# Fitting a nanobody to a Streptomyces peptidoglycan-binding domain

Exposed leucines on a loop, with a charged lysine close by, pose a mixed chemical problem: a binder has to cover the greasy side chains without stranding the charge or the loop's polar backbone away from water. Here that surface belonged to a peptidoglycan-binding domain-containing protein from Streptomyces, and the binder was a nanobody (VHH). All structures and outcomes below were computed from models of the interface rather than measured.

Target sequence: MSVLSEGARGPEVEDLQRRLKRSLCLCYLLGPVNGVYDRNVTRAVSSYQASRKVEGDANGVYGINTRRALEAETS

Starting nanobody: QVQLQESGGGLVQSGGSLRLSCAASRNIRDIIAIGWYRQAPGNQRELVASISRRGETEYVDSVKGRFTISRDIAENTVYLQMNSLNPEDTAVYYCKGVTEESGELNDYWGKGTQVTVSS

Here is the predicted structure of the unmutated complex.
Amino acid sequence: MSVLSEGARGPEVEDLQRRLKRSLCLCYLLGPVNGVYDRNVTRAVSSYQASRKVEGDANGVYGINTRRALEAETS
Amino acid sequence: QVQLQESGGGLVQSGGSLRLSCAASRNIRDIIAIGWYRQAPGNQRELVASISRRGETEYVDSVKGRFTISRDIAENTVYLQMNSLNPEDTAVYYCKGVTEESGELNDYWGKGTQVTVSS
Repeated sequence: MSVLSEGARGPEVEDLQRRLKRSLCLCYLLGPVNGVYDRNVTRAVSSYQASRKVEGDANGVYGINTRRALEAETS
Repeated sequence: QVQLQESGGGLVQSGGSLRLSCAASRNIRDIIAIGWYRQAPGNQRELVASISRRGETEYVDSVKGRFTISRDIAENTVYLQMNSLNPEDTAVYYCKGVTEESGELNDYWGKGTQVTVSS
């Protein structure tokens, strides 16, 4: 199971970015899909977690609970 | 398809103001969000400000309090009012829009407009 956080790169980060855009959260709606987990992605994940009341993952970290919520919403 | 055309760029002295315009080829109420990016030489494009279809706005910290994004639905235009400009704001500014079509998000870019702030 991949936990993604600031500094991560690659196709898994691209997928996260696409899903954040599809969730229609203004926090990342205009953001790039470039496969780089920068501070803007961290802030967007944090905002997503707060708005969807995701529990169990560190703030701004894309862990199992945040992934389950986001993938369920964007499948 | 959406076409976006920027205007209003130019040369301005430090401390001055400019207003950029982004005209859309279709009703901006049908565009989920529109925003401004900028790219300085040697840097990647960075988001500056965005406005959603509902009128919600976001700004990056470096421009908060100095720039204001707004829209005129009747004119199909989004504006970026840039006040208190400094040389670090020098960049090509691009308008970007996002639409949803058949469940997919599509991004559209303008051609860009140069903003140059002299000291």

Residues were numbered sequentially along each chain, not by an antibody scheme. At the start, the nanobody's Ile32 and Ala33 in CDR1 lay against target Leu29, while Ser52 and Glu58 in CDR2 met target Leu26. Binder Ala33, Tyr37, Lys96 and Val98 surrounded target Leu30. In CDR3, Leu105 and Asp107 engaged target Lys21.

## 1. Aspartate 107 to tryptophan

Changing aspartate 107 to tryptophan in CDR3 was predicted to impair binding. The aspartate had formed a salt bridge with target Lys21, which a bulky, neutral indole could not replace. The mutant had no reliable placement on the target, and the starting sequence remained the working design.

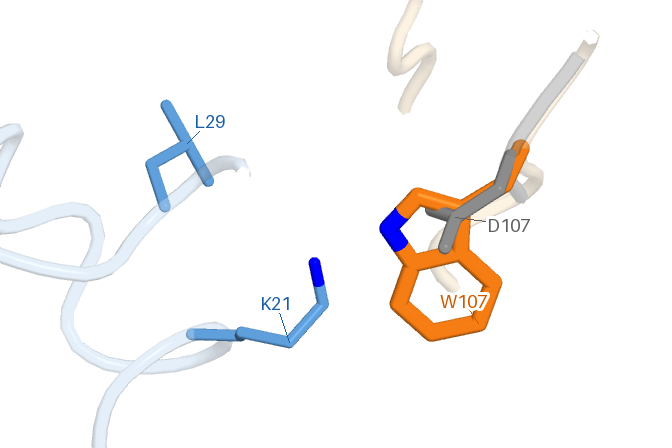
Aspartate 107 (gray) to tryptophan (orange), laid onto the earlier design's pose, with target Lys21 and Leu29 in blue. Dashes in these pictures mark polar contacts in a single prediction; some don't hold up in repeat predictions, and the text doesn't count them.

## 2. Serine 52 to isoleucine

The modelled interaction got weaker when serine 52 became isoleucine. This CDR2 serine had rested against target Leu26. Although isoleucine would usually suit a leucine partner, the binding geometry became uncertain, perhaps because the branched side chain needed more room than was available.

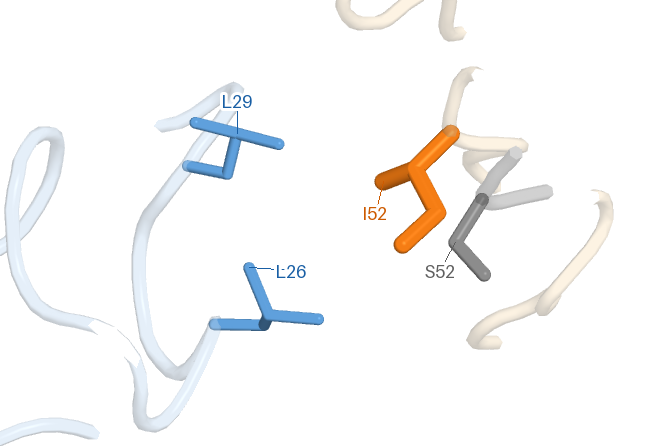
Serine 52 to isoleucine, with target Leu26 and Leu29.

## 3. Isoleucine 32 to valine

Shortening isoleucine 32 to valine left predicted binding essentially unchanged. The CDR1 isoleucine had leaned on target Leu29, whereas valine, one carbon smaller, only grazed it. That contact apparently contributed little, and the working design kept isoleucine.

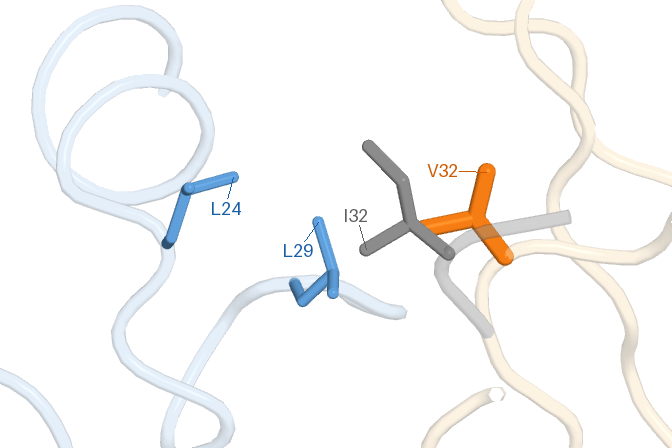
Isoleucine 32 to valine, with target Leu24 and Leu29.

## 4. Valine 98 to leucine

The substitution of valine 98 to leucine weakened the modelled interaction. Valine in CDR3 had sat against target Leu30, but the mutant could not be positioned with confidence. Both side chains are hydrophobic, so size or shape was the likelier problem.

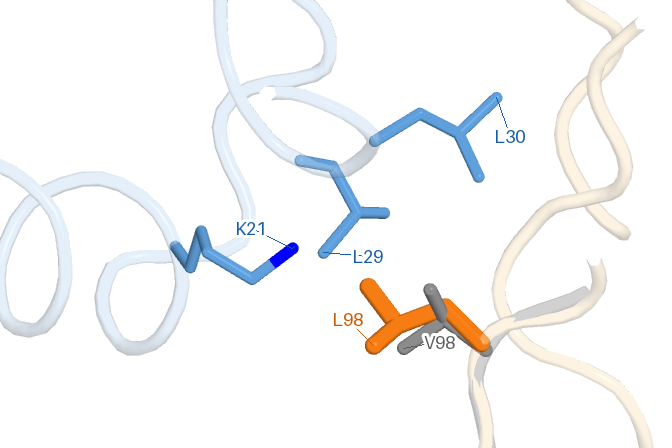
Valine 98 to leucine, laid onto the earlier design's pose, with target Lys21, Leu29 and Leu30.

## 5. Aspartate 107 to methionine

With aspartate 107 changed to methionine, the modelled interaction got weaker. The charge that had paired with target Lys21 was gone, and no dependable pose emerged. Methionine is slimmer and more flexible than tryptophan, so their shared result pointed toward the missing carboxylate.

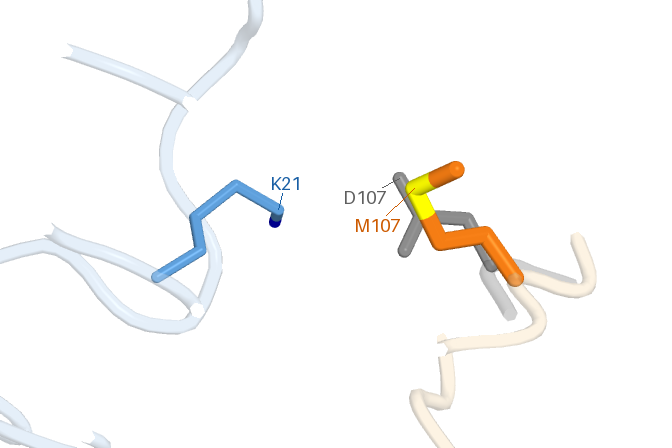
Aspartate 107 to methionine, laid onto the earlier design's pose, with target Lys21.

## 6. Alanine 33 to proline

Converting alanine 33 to proline was predicted to impair binding. The small CDR1 alanine had nestled against target Leu29 and Leu30, while the mutant's placement was unresolved. Proline restricts the backbone and removes its amide hydrogen, either of which may have distorted the loop.

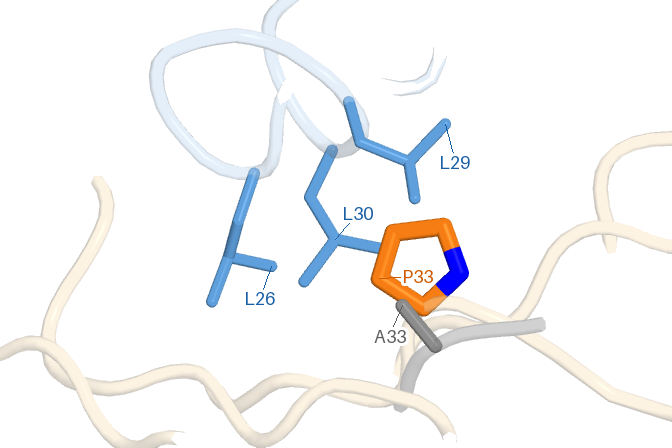
Alanine 33 to proline, laid onto the earlier design's pose, with target Leu26, Leu29 and Leu30.

## 7. Glycine 103 to arginine

Changing glycine 103 to arginine made no appreciable difference to predicted binding. Neither residue kept a lasting contact with the target, so this part of CDR3 probably had room for a long, charged side chain but offered it no partner. The substitution was not retained.

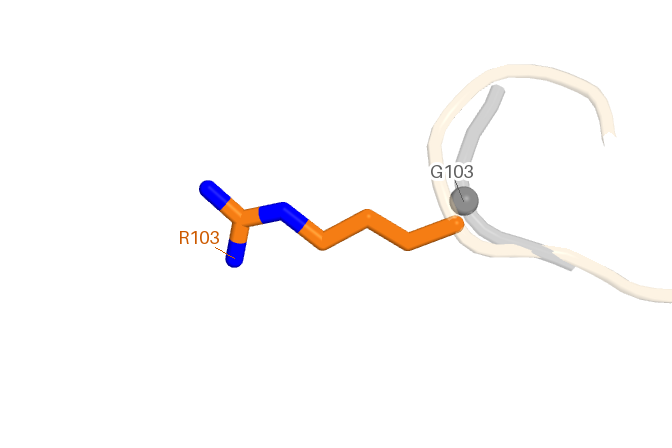
Glycine 103 to arginine, with the old binder laid onto the new pose and no target residue near enough to draw.

## 8. Lysine 96 to serine

The substitution of lysine 96 to serine was predicted to improve binding. At the base of CDR3, lysine had pressed against target Leu30 and hydrogen-bonded to its backbone, whereas serine hardly reached it. In the binder's framework, Tyr37 moved its hydrogen bond from the backbone of target Leu30 to that of Gly31, and the backbone of binder Leu47 gained a hydrogen bond to target Asn40.

Removing a long, charged side chain from beside a leucine may have let the surfaces settle together differently, outweighing the direct contacts lost. Ser96 entered the working design.

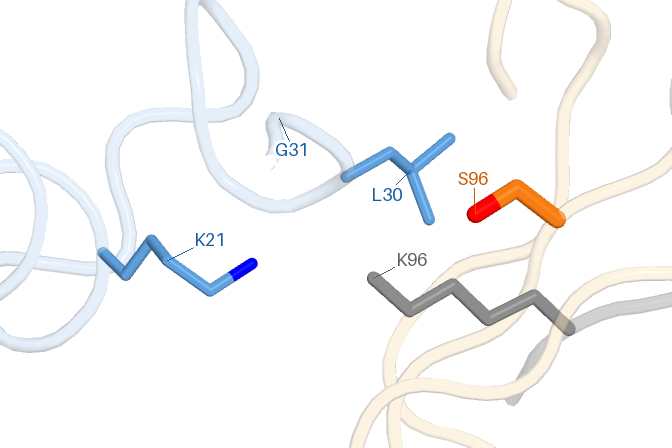
Lysine 96 to serine, with target Lys21, Leu30 and Gly31.

## 9. Isoleucine 34 to methionine

The modelled interaction got stronger when isoleucine 34 became methionine. Both residues at this CDR1 position only brushed target Leu30, so the contacts did not explain the gain. This side chain usually points into a nanobody's core, where methionine might have adjusted the support beneath the binding surface. Met34 was carried forward.

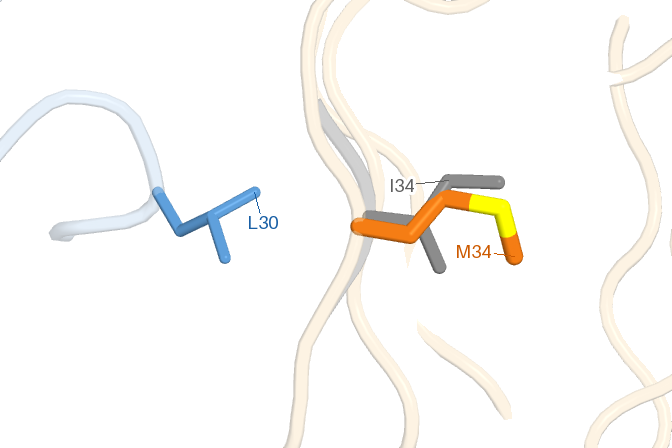
Isoleucine 34 to methionine, with target Leu30.

## 10. Valine 98 to isoleucine

Enlarging valine 98 to isoleucine made the modelled interaction much weaker. In the working design, valine touched both Leu29 and Leu30 of the target, but the mutant had no trustworthy pose. Isoleucine kept valine's branching and added just one carbon, which suggested a very tight space.

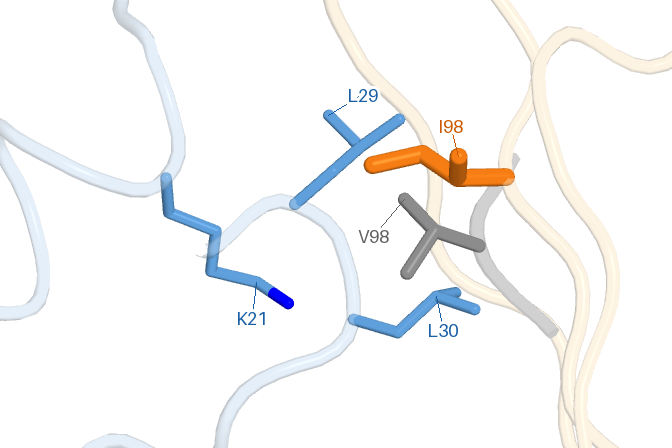
Valine 98 to isoleucine, with target Lys21, Leu29 and Leu30.

## 11. Glycine 35 to proline

Changing glycine 35 to proline was predicted to impair binding severely. Glycine, at the end of CDR1, had made only glancing contact with target Leu30, yet the complex became poorly defined without it. A rigid proline ring could have disrupted the local strand or crowded the target leucine.

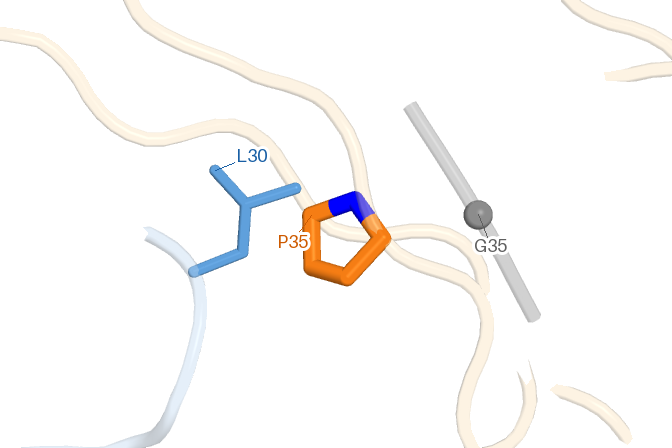
Glycine 35 to proline, with target Leu30.

## 12. Leucine 105 to phenylalanine

With leucine 105 changed to phenylalanine, the modelled interaction got stronger. The CDR3 leucine had rested on target Lys21, and phenylalanine kept that contact while extending to target Arg22, Leu24 and Leu29. The broad ring plausibly suited a patch made of leucines and the hydrocarbon stems of basic residues. Binder Tyr37 lost its hydrogen bond to the backbone of target Gly31, but the balance was favorable, and Phe105 joined Ser96 and Met34 in the working design.

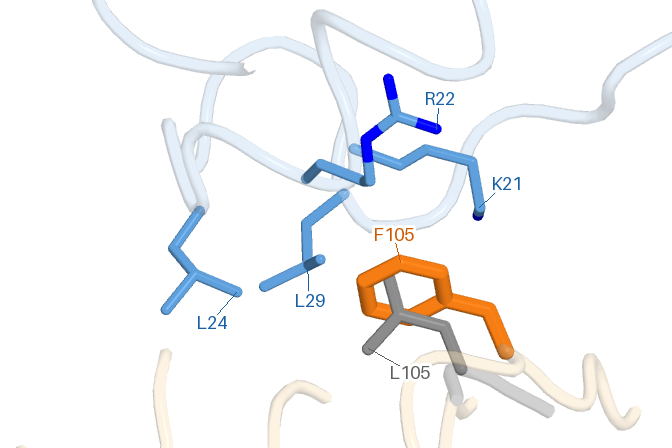
Leucine 105 to phenylalanine, with target Lys21, Arg22, Leu24 and Leu29.

## 13. Aspartate 107 to phenylalanine

The substitution of aspartate 107 to phenylalanine greatly weakened the modelled interaction. It removed the salt bridge to target Lys21 and left the binding mode in doubt. As with tryptophan and methionine, hydrophobic bulk seemed a poor exchange for the acid, although none of these mutants separated lost charge from added size.

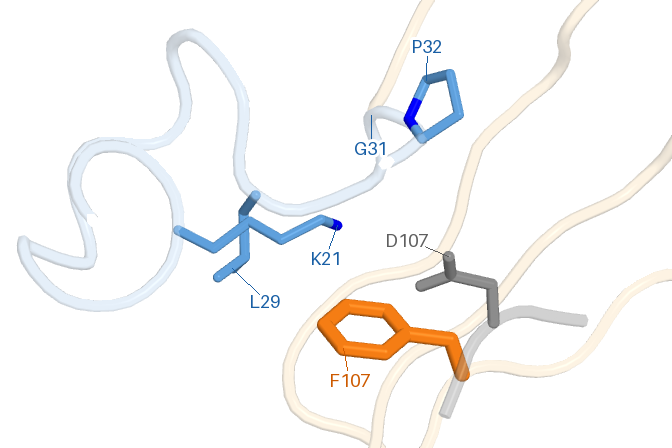
Aspartate 107 to phenylalanine, with target Lys21, Leu29, Gly31 and Pro32.

## 14. Methionine 34 to isoleucine

Returning methionine 34 to isoleucine was predicted to impair binding sharply. Contact with target Leu30 stayed marginal, but binder Glu58 lost a hydrogen bond that it had by then formed with the backbone of target Cys27. This change in another loop supported the idea that position 34 acted indirectly, through the nanobody's own packing. Methionine stayed.

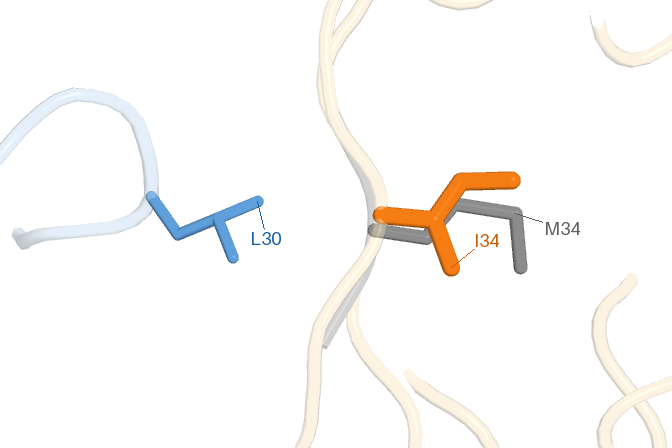
Methionine 34 to isoleucine, with target Leu30.

## 15. Methionine 34 to aspartate

The modelled interaction got far weaker when methionine 34 became aspartate. Methionine had only skimmed target Leu30, and the mutant could not be placed reliably. If this side chain faced the core, burying a short, charged group there would probably have unsettled the structure behind the interface.

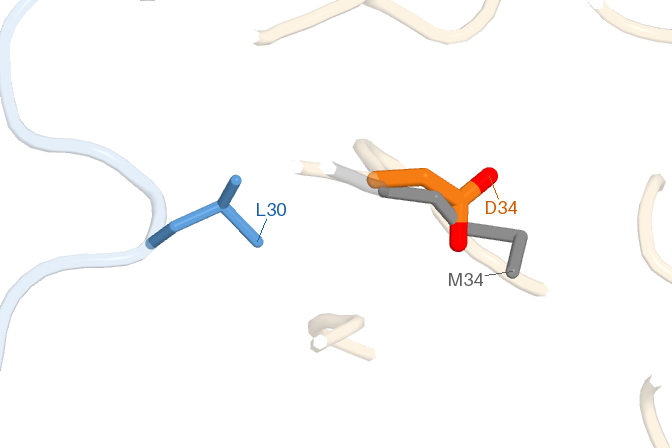
Methionine 34 to aspartate, laid onto the earlier design's pose, with target Leu30.

## 16. Glutamate 58 to aspartate

Shortening glutamate 58 to aspartate was predicted to improve binding. The CDR2 glutamate had lain against target Leu26 and Cys27, with hydrogen bonds to the Cys27 backbone and to target Ser47. Of these, aspartate kept only the Leu26 contact, but it formed a salt bridge with Arg43 on a target helix. New hydrogen bonds also linked binder Gln44 to target Asp38, and the backbone of binder Tyr59 to target Arg43.

Because the charge was unchanged, the gain probably came from where the shorter side chain held it. Asp58 was adopted into the working design.

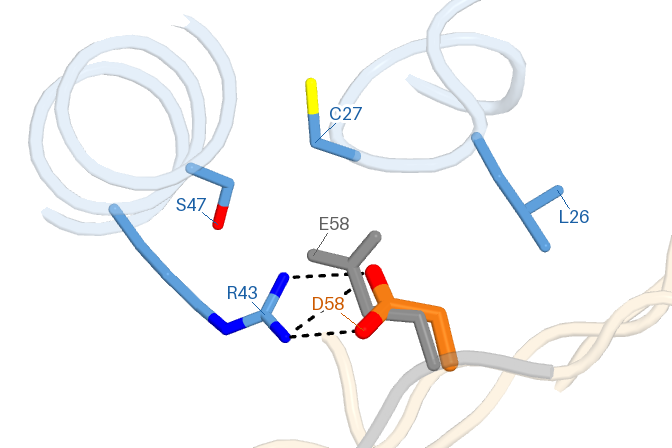
Glutamate 58 to aspartate, with target Leu26, Cys27, Arg43 and Ser47.

## 17. Valine 98 to arginine

Changing valine 98 to arginine made the modelled interaction much weaker. Valine's fit against target Leu29 and Leu30 gave way to an uncertain pose. Like leucine and isoleucine, arginine was presumably too large, and it also brought a positive charge to a nonpolar spot near target Lys21. Valine was retained.

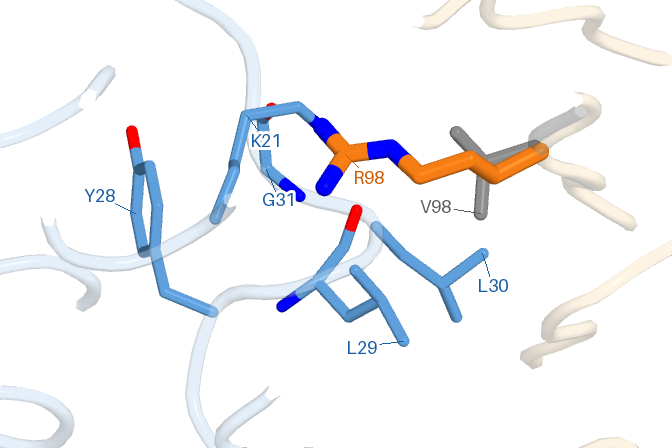
Valine 98 to arginine, laid onto the earlier design's pose, with target Lys21, Tyr28, Leu29, Leu30 and Gly31.

## The final design

The best design combined lysine 96 to serine, isoleucine 34 to methionine, leucine 105 to phenylalanine and glutamate 58 to aspartate. Its modelled interaction was far stronger than that of the starting nanobody, and its interface was predicted with confidence.

Final sequence: QVQLQESGGGLVQSGGSLRLSCAASRNIRDIIAMGWYRQAPGNQRELVASISRRGETDYVDSVKGRFTISRDIAENTVYLQMNSLNPEDTAVYYCSGVTEESGEFNDYWGKGTQVTVSS

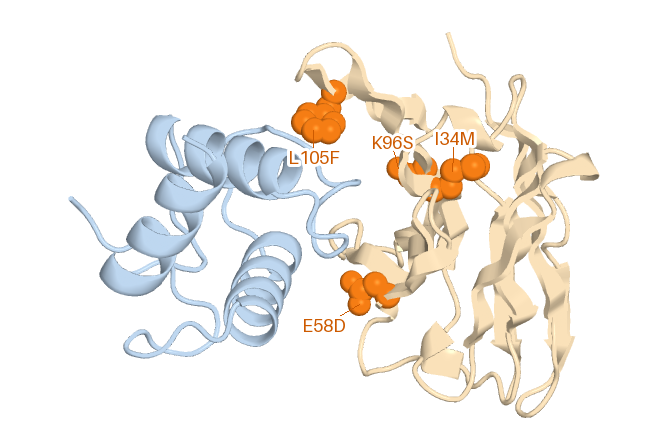
The whole final complex, with the target in pale blue, the binder in pale orange and the side chains that differ from the start as orange spheres.

## What this target wanted from a binder

The predictions favored compact side chains against the target's leucine loop: binder Ala33 and Val98 at Leu29 and Leu30, and binder Ser52 at Leu26. Nearby, they preferred serine to lysine at binder position 96, and methionine to isoleucine or aspartate at position 34, despite little direct contact. Added bulk was rewarded at position 105, where an aromatic ring spanned target Lys21, Arg22, Leu24 and Leu29.

Around this hydrophobic center, the models favored short acids facing the target's basic residues, with binder Asp107 paired to Lys21 and binder Asp58 to Arg43. The final framework added polar contacts that were never tested by substitution: Gln44 with target Asp38, Glu46 with target Arg39, and the backbones of Arg45 and Leu47 with target Asn40.

The changes to avoid, according to the predictions, were larger residues at binder position 98, isoleucine at 52, proline at 33 or 35, and bulky hydrophobic residues in place of the acid at 107.